Interviewer: A glutamine sits midway along a helix of our target, an HxlR family transcriptional regulator from Sediminispirochaeta, and a nanobody binder gathers around it. Both chains are numbered sequentially, without antibody numbering.

The target: MKQIPYDVFAAGCPSRSAFLHIFSRWGVLILARLQEGPARFGTLSRSIEGISERMLSKSLKLLEEEGLIYRRELEKGPPHVEYGLTNAGTRIAEGILYVIQQLYAVMDSRGSTLSRTEKSCEEAGMN

The starting binder: QVQLQESGGGLVQAGDSLRLSCAASGRTGSLFAVGWFRQAPGKEREFVAGIFWRVDVAHYADFVKGRFTISRDNVKNTVYLQMNSLKPEDTAVYYCAATRSLKYRISLETVNYWGQGTQVTVSS

The predicted pose of the binder on its target:
Amino acid sequence: MKQIPYDVFAAGCPSRSAFLHIFSRWGVLILARLQEGPARFGTLSRSIEGISERMLSKSLKLLEEEGLIYRRELEKGPPHVEYGLTNAGTRIAEGILYVIQQLYAVMDSRGSTLSRTEKSCEEAGMN
Amino acid sequence: QVQLQESGGGLVQAGDSLRLSCAASGRTGSLFAVGWFRQAPGKEREFVAGIFWRVDVAHYADFVKGRFTISRDNVKNTVYLQMNSLKPEDTAVYYCAATRSLKYRISLETVNYWGQGTQVTVSS
């Protein structure tokens, strides 16, 4: 019996599971951050405001199981683990970059334009 | 890696126009934004204009609003800075800059790749 190739609307399809891990609460932000370059756990935790270490660890494991990120232990000495995008993860993250650029464009044109007396997200320190 | 090559600088009179070009090569799929900074003698390098790599959304420093236009040609992987109504205070070395950072605005802290710079001199 052949599997249905790919259908994100089919609940039992592996592509549905992968899609939901990518666009999980934190998965999309992790992939976007790793497009900037490989990072250690602590760097990811600080970069993605509001994520707990427990949720970061869980999300990294799921993305690794999907083959989208790698985890690399470095030589002995102080413990040092680095996360980065695989080739497949890089392809997915490039799509996420485009979505983010479109989001910023939409926000500029419709609902986020404010007077100069109102702060931007960067100035407000959003969490 | 990404390499950036500027061209189009030169000497002009106040009120003239110039167009700077920045050709990007290498692993450009990783870029989020490309833009221009400038540095006058004795001053810090400052942001001029930026544009998203894949979406036609531009951002400008307040001092150049209305006079400069940033644009891109995706086929040539090239970004342009059209500079109109040039003033002597626009005299500077202009640098192309590119970032992988997903922040809305490109800044000195987020630039990953710099070009070599092109001199723009505006005489009165």

How do they meet?

Designer: Every structure and outcome here is computed, and no binding is measured. That glutamine, target Q101, hydrogen-bonds to the backbone of binder F32 in CDR1 and R54 in CDR2. F32 also lies against target L97, I100 and Y104, while CDR3 reaches target A32, E36 and D108.

Interviewer: The first mutant combines F52W and R100Y. In the binder, F52 rests on target Q101 and Y104, and R100 hydrogen-bonds to the backbone of target E36. What happens?

Designer: It ranks worse, so the start remains the current lead. The prediction settles on no reliable arrangement, which leaves no contacts to interpret and no way to separate the replacements.

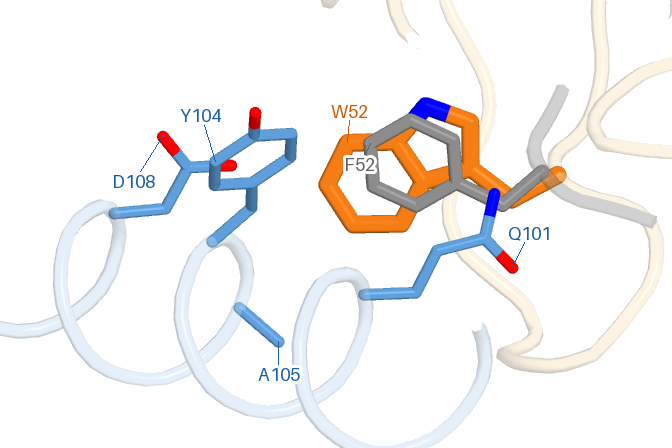
Binder F52W beside target Q101, Y104, A105 and D108, with the old side chain gray, the new one orange and target residues blue. In every panel, a dashed line is a polar contact in that particular model; the discussion ignores those that don't recur across predictions.

Interviewer: What about F52I with L102N? Binder L102 sits against target A32, E36 and L97.

Designer: The pair ranks about the same and is not kept. I52 retains the phenylalanine's partners, while N102 trades nonpolar packing for hydrogen bonds to target E36 and the backbone of A32. Elsewhere, backbone bonds rearrange and binder V55 leaves target Y98 and Q102. Gains and losses may cancel.

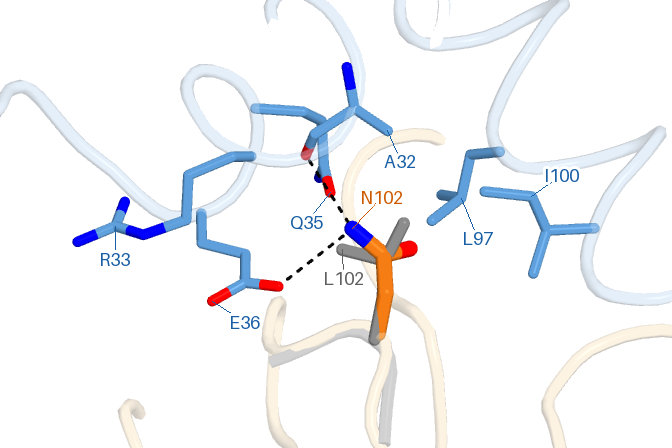
Binder L102N among target A32, E36, L97 and I100.

Interviewer: And L102I alone, changing that same leucine?

Designer: This ranks better and becomes the current lead. Isoleucine keeps target A32 and L97 and adds packing against I100 and Y104, while giving up packing on E36 and a backbone bond to Y104. Branching closer to the backbone probably suits this largely hydrophobic patch between helices.

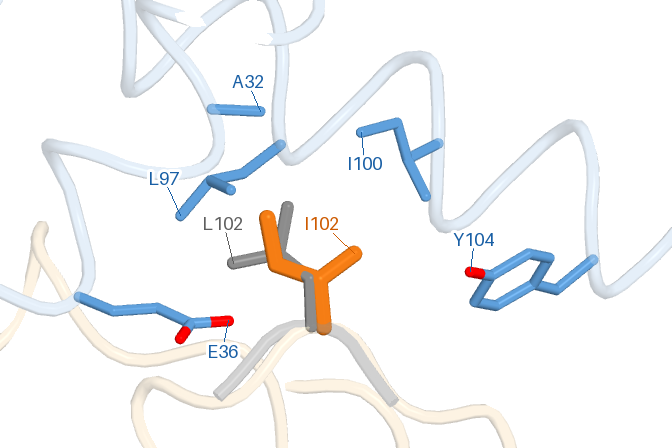
Binder L102I with target A32, E36, L97, I100 and Y104.

Interviewer: Next come S30Y and I102W. Binder S30 only grazes target Q35, E94 and L97, and I102 occupies the patch you just described.

Designer: Together they rank far worse. Y30 leans on target Q35, and W102 lies against R33 and E36, no longer packing on A32, L97 or I100. Tryptophan may be too large for the patch, though the tyrosine could share the blame.

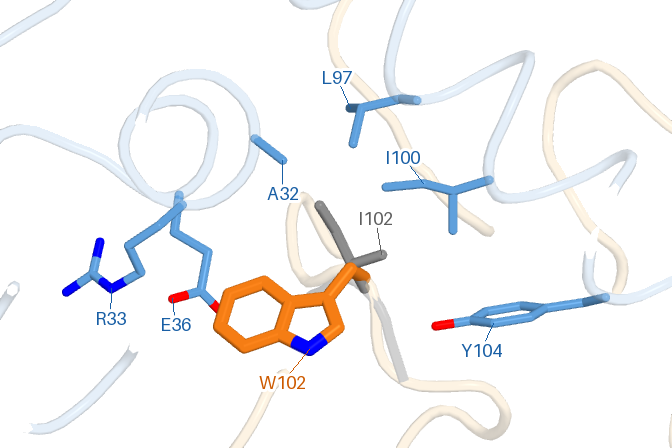
Binder I102W near target A32, R33, E36, L97 and I100.

Interviewer: How does G29S fare? That CDR1 glycine just brushes target Q35, E94 and L97.

Designer: It ranks worse. Serine forms a hydrogen bond to target E94, but binder I102 loses its packing on target Y104. In this setting, the new bond apparently fails to offset the change elsewhere.

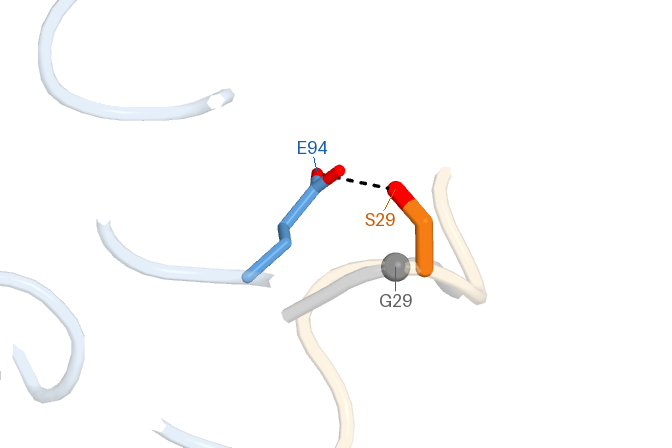
Binder G29S beside target E94.

Interviewer: Take F52Y with R100P, replacing the ring on target Q101 and Y104 and the arginine bonded to target E36.

Designer: That mutant ranks far worse. Y52 keeps the same partners, whereas P100 hardly reaches target Q35 and E36. Proline cannot donate the arginine's hydrogen bond and may constrain CDR3, making it the likelier cause, although the pair cannot establish that.

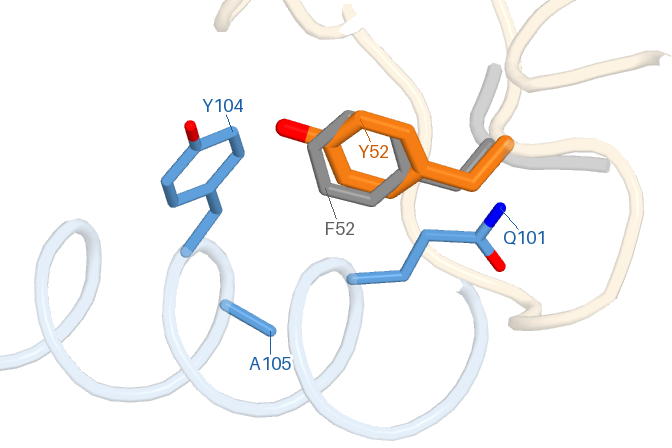
Binder F52Y with target Q101, Y104 and A105.

Interviewer: Now S30G and R54Y. Binder S30 has only marginal contact, and R54 lies on target Y98 with its backbone bonded to Q101.

Designer: The combination ranks better, and both enter the current lead. G30 remains marginal, but Y54 spreads across target E94, L97, Y98 and Q101 and preserves the backbone bond. A broad ring plausibly covers this helix face well, though glycine may contribute. The gain comes even as binder R100 loses its bond to target E36 and I102 leaves target Y104.

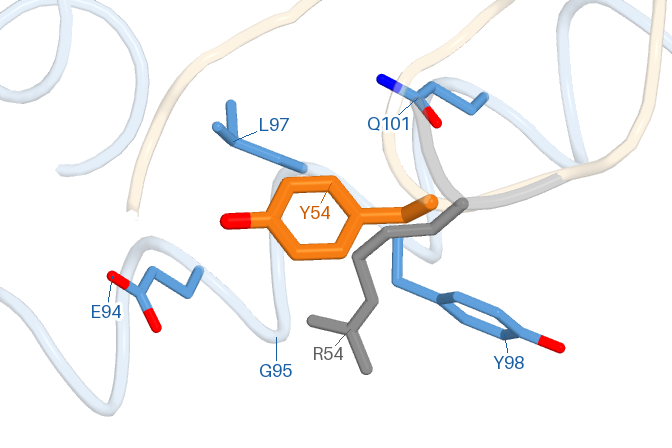
Binder R54Y against target E94, L97, Y98 and Q101.

Interviewer: What does Y54F do to that tyrosine, which spans target E94 through Q101?

Designer: Without the hydroxyl, the design ranks worse. F54 holds target Y98 and Q101 but loses E94 and L97. The tyrosine shows no side-chain hydrogen bond in the current lead, so the hydroxyl may help through extra reach or by positioning the ring.

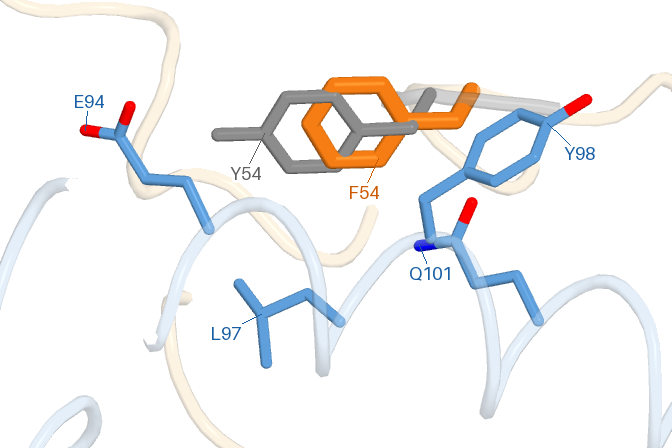
Binder Y54F with target E94, L97, Y98 and Q101.

Interviewer: Suppose the replacement is F52L, at the ring resting on target Q101 and Y104.

Designer: Leucine ranks worse. It touches the same residues, but its neighbors shift. Binder Y54 leaves target L97, and V55 loses target Y98 and its backbone bond to Q101, while binder W53 gains such a bond. I infer that the ring helps seat CDR2, although isoleucine was tolerated alongside L102N.

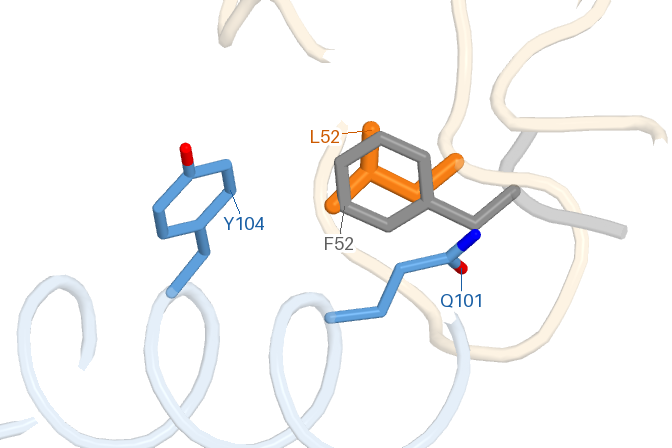
Binder F52L beside target Q101 and Y104.

Interviewer: Farther along CDR2 is V57Y. In the current lead, that valine scarcely meets target A105.

Designer: It ranks better and is carried forward. Y57 packs against target A105 and D108 and hydrogen-bonds to D108. The longer side chain seems to bridge a gap, offering a ring to the alanine and a hydroxyl to the aspartate.

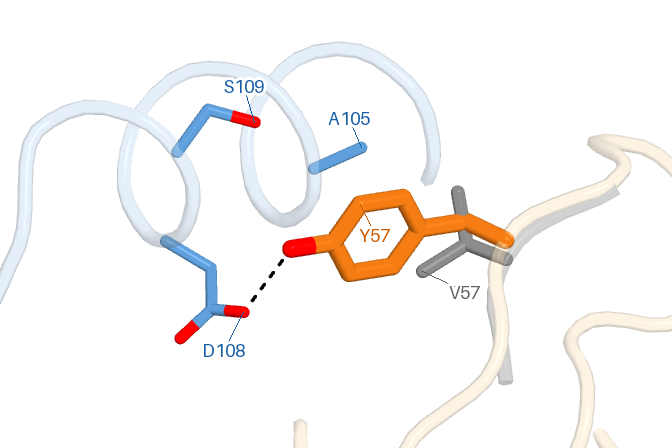
Binder V57Y near target A105, D108 and S109.

Interviewer: And F52Y by itself, again over target Q101 and Y104?

Designer: The ranking is essentially unchanged, so phenylalanine stays. Tyrosine keeps those contacts, and binder R100 settles against target E36. The hydroxyl appears to be tolerated, which strengthens the suspicion against proline in the earlier pair.

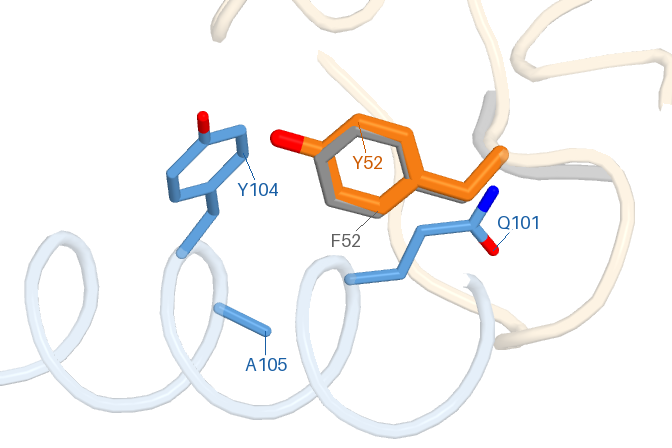
Binder F52Y alongside target Q101, Y104 and A105.

Interviewer: Consider L31F with W53L. Binder L31 skims target L97 and Q101, and W53 skims Q101.

Designer: This one ranks far worse. F31 has no consistent contact with the target, and L53 stays peripheral. The contacts do not explain so large a drop. One or both original residues might support the shape of the loops.

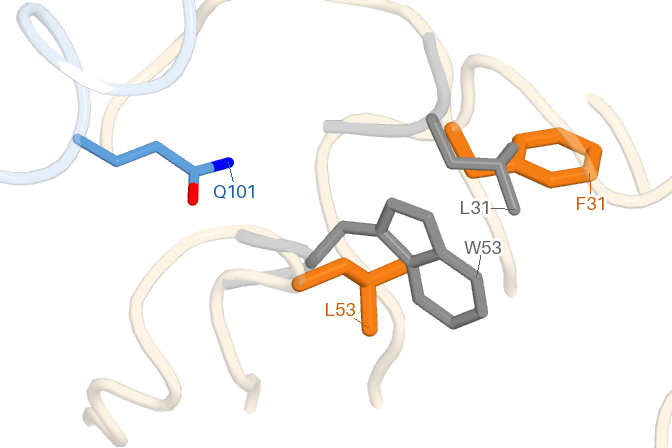
Binder W53L and L31F near target Q101.

Interviewer: What of F52G with Y57P? One ring lies on target Q101 and Y104, the other on A105 and D108.

Designer: Removing both leaves a mutant that ranks far worse. G52 makes only faint contact with target Q101, and P57 keeps A105 but loses D108. Binder W53 gains a backbone bond to Q101, while Y54 slips off target E94. Lost surface and an altered CDR2 backbone could both matter, and I cannot divide the cost between the replacements.

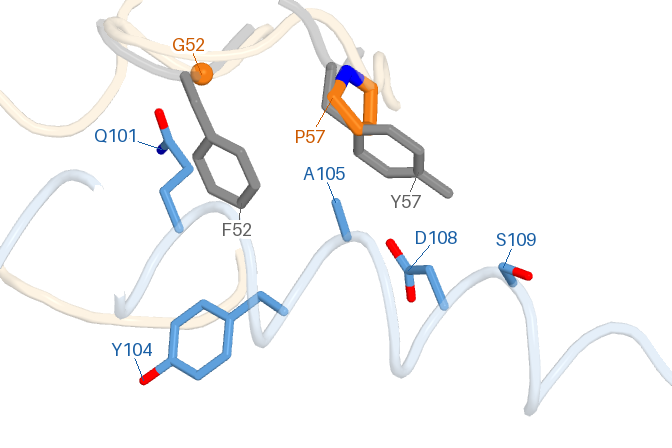
Binder Y57P and F52G with target Q101, Y104, A105 and D108.

Interviewer: Then A33I with F52Y. Binder A33 has no lasting target contact, and F52 has its usual partners, target Q101 and Y104.

Designer: They rank level with the current lead and are not adopted. I33 also stays clear of the target, and Y52 packs as before. The extra bulk seems to fit without adding anything to the interface.

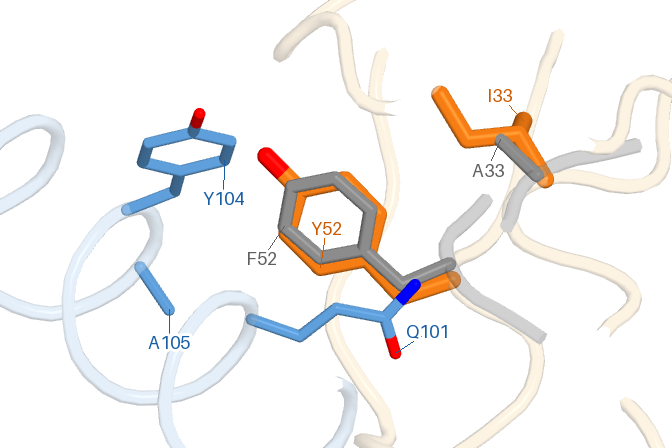
Binder F52Y and A33I near target Q101, Y104 and A105.

Interviewer: How about G29S on the current lead, where the glycine lightly touches target Q35 and E94?

Designer: This time it ranks about the same, and glycine stays. S29 again hydrogen-bonds to target E94, and now binder Y54 does too. The changed surroundings may remove the earlier penalty, but bonding to this glutamate brings no advantage in either setting.

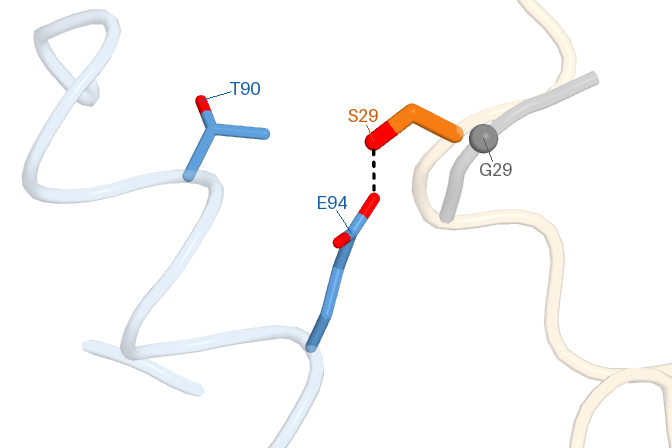
Binder G29S with target T90 and E94.

Interviewer: And T110S? That CDR3 threonine makes no regular contact with the target.

Designer: The ranking holds steady, and the replacement is not kept. Serine is equally uninvolved, so losing a methyl group here probably matters little.

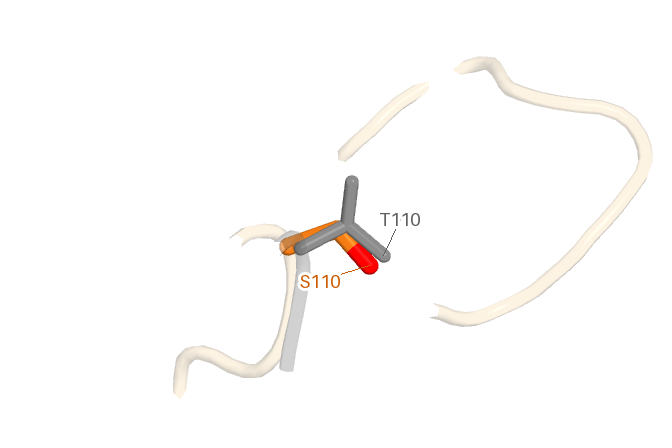
Binder T110S, with no target residue close enough to be drawn.

Interviewer: Which design comes out best overall?

Designer: The one carrying S30G, R54Y, V57Y and L102I. It ranks far better than the start, and its interface is predicted with confidence.

Its sequence: QVQLQESGGGLVQAGDSLRLSCAASGRTGGLFAVGWFRQAPGKEREFVAGIFWYVDYAHYADFVKGRFTISRDNVKNTVYLQMNSLKPEDTAVYYCAATRSIKYRISLETVNYWGQGTQVTVSS

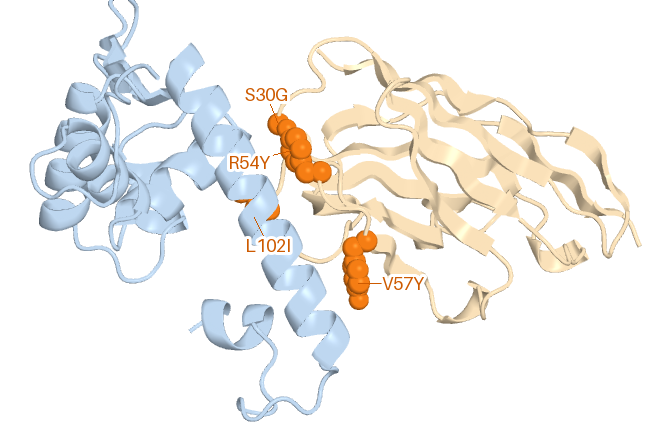
The whole final complex, with the target pale blue, the binder pale orange and side chains that differ from the start as orange spheres.

Interviewer: So what does this target want from a binder?

Designer: The predictions favor aromatic cover along the helix from target E94 to D108, with Q101 bonded to the backbone of binder F32, Y54 and V55. Binder F32 covers target L97, I100 and Y104, and binder Y104 meets target Y104 and D108, though neither is tested by replacement, nor is V55. They favor tyrosine at binder 54 for its broad coverage, tyrosine at 57 to reach target D108, and phenylalanine or tyrosine at 52. At binder 102, isoleucine does best against target A32, L97 and I100.

They disfavor leucine at binder 52 and phenylalanine at 54, and give no reward for serine at 29. With less certainty, because these come in pairs, they argue against tryptophan at 52 or 102, glycine at 52, proline at 57 or 100, tyrosine at 30 or 100, and replacing binder L31 and W53 together, however little those two appear to touch.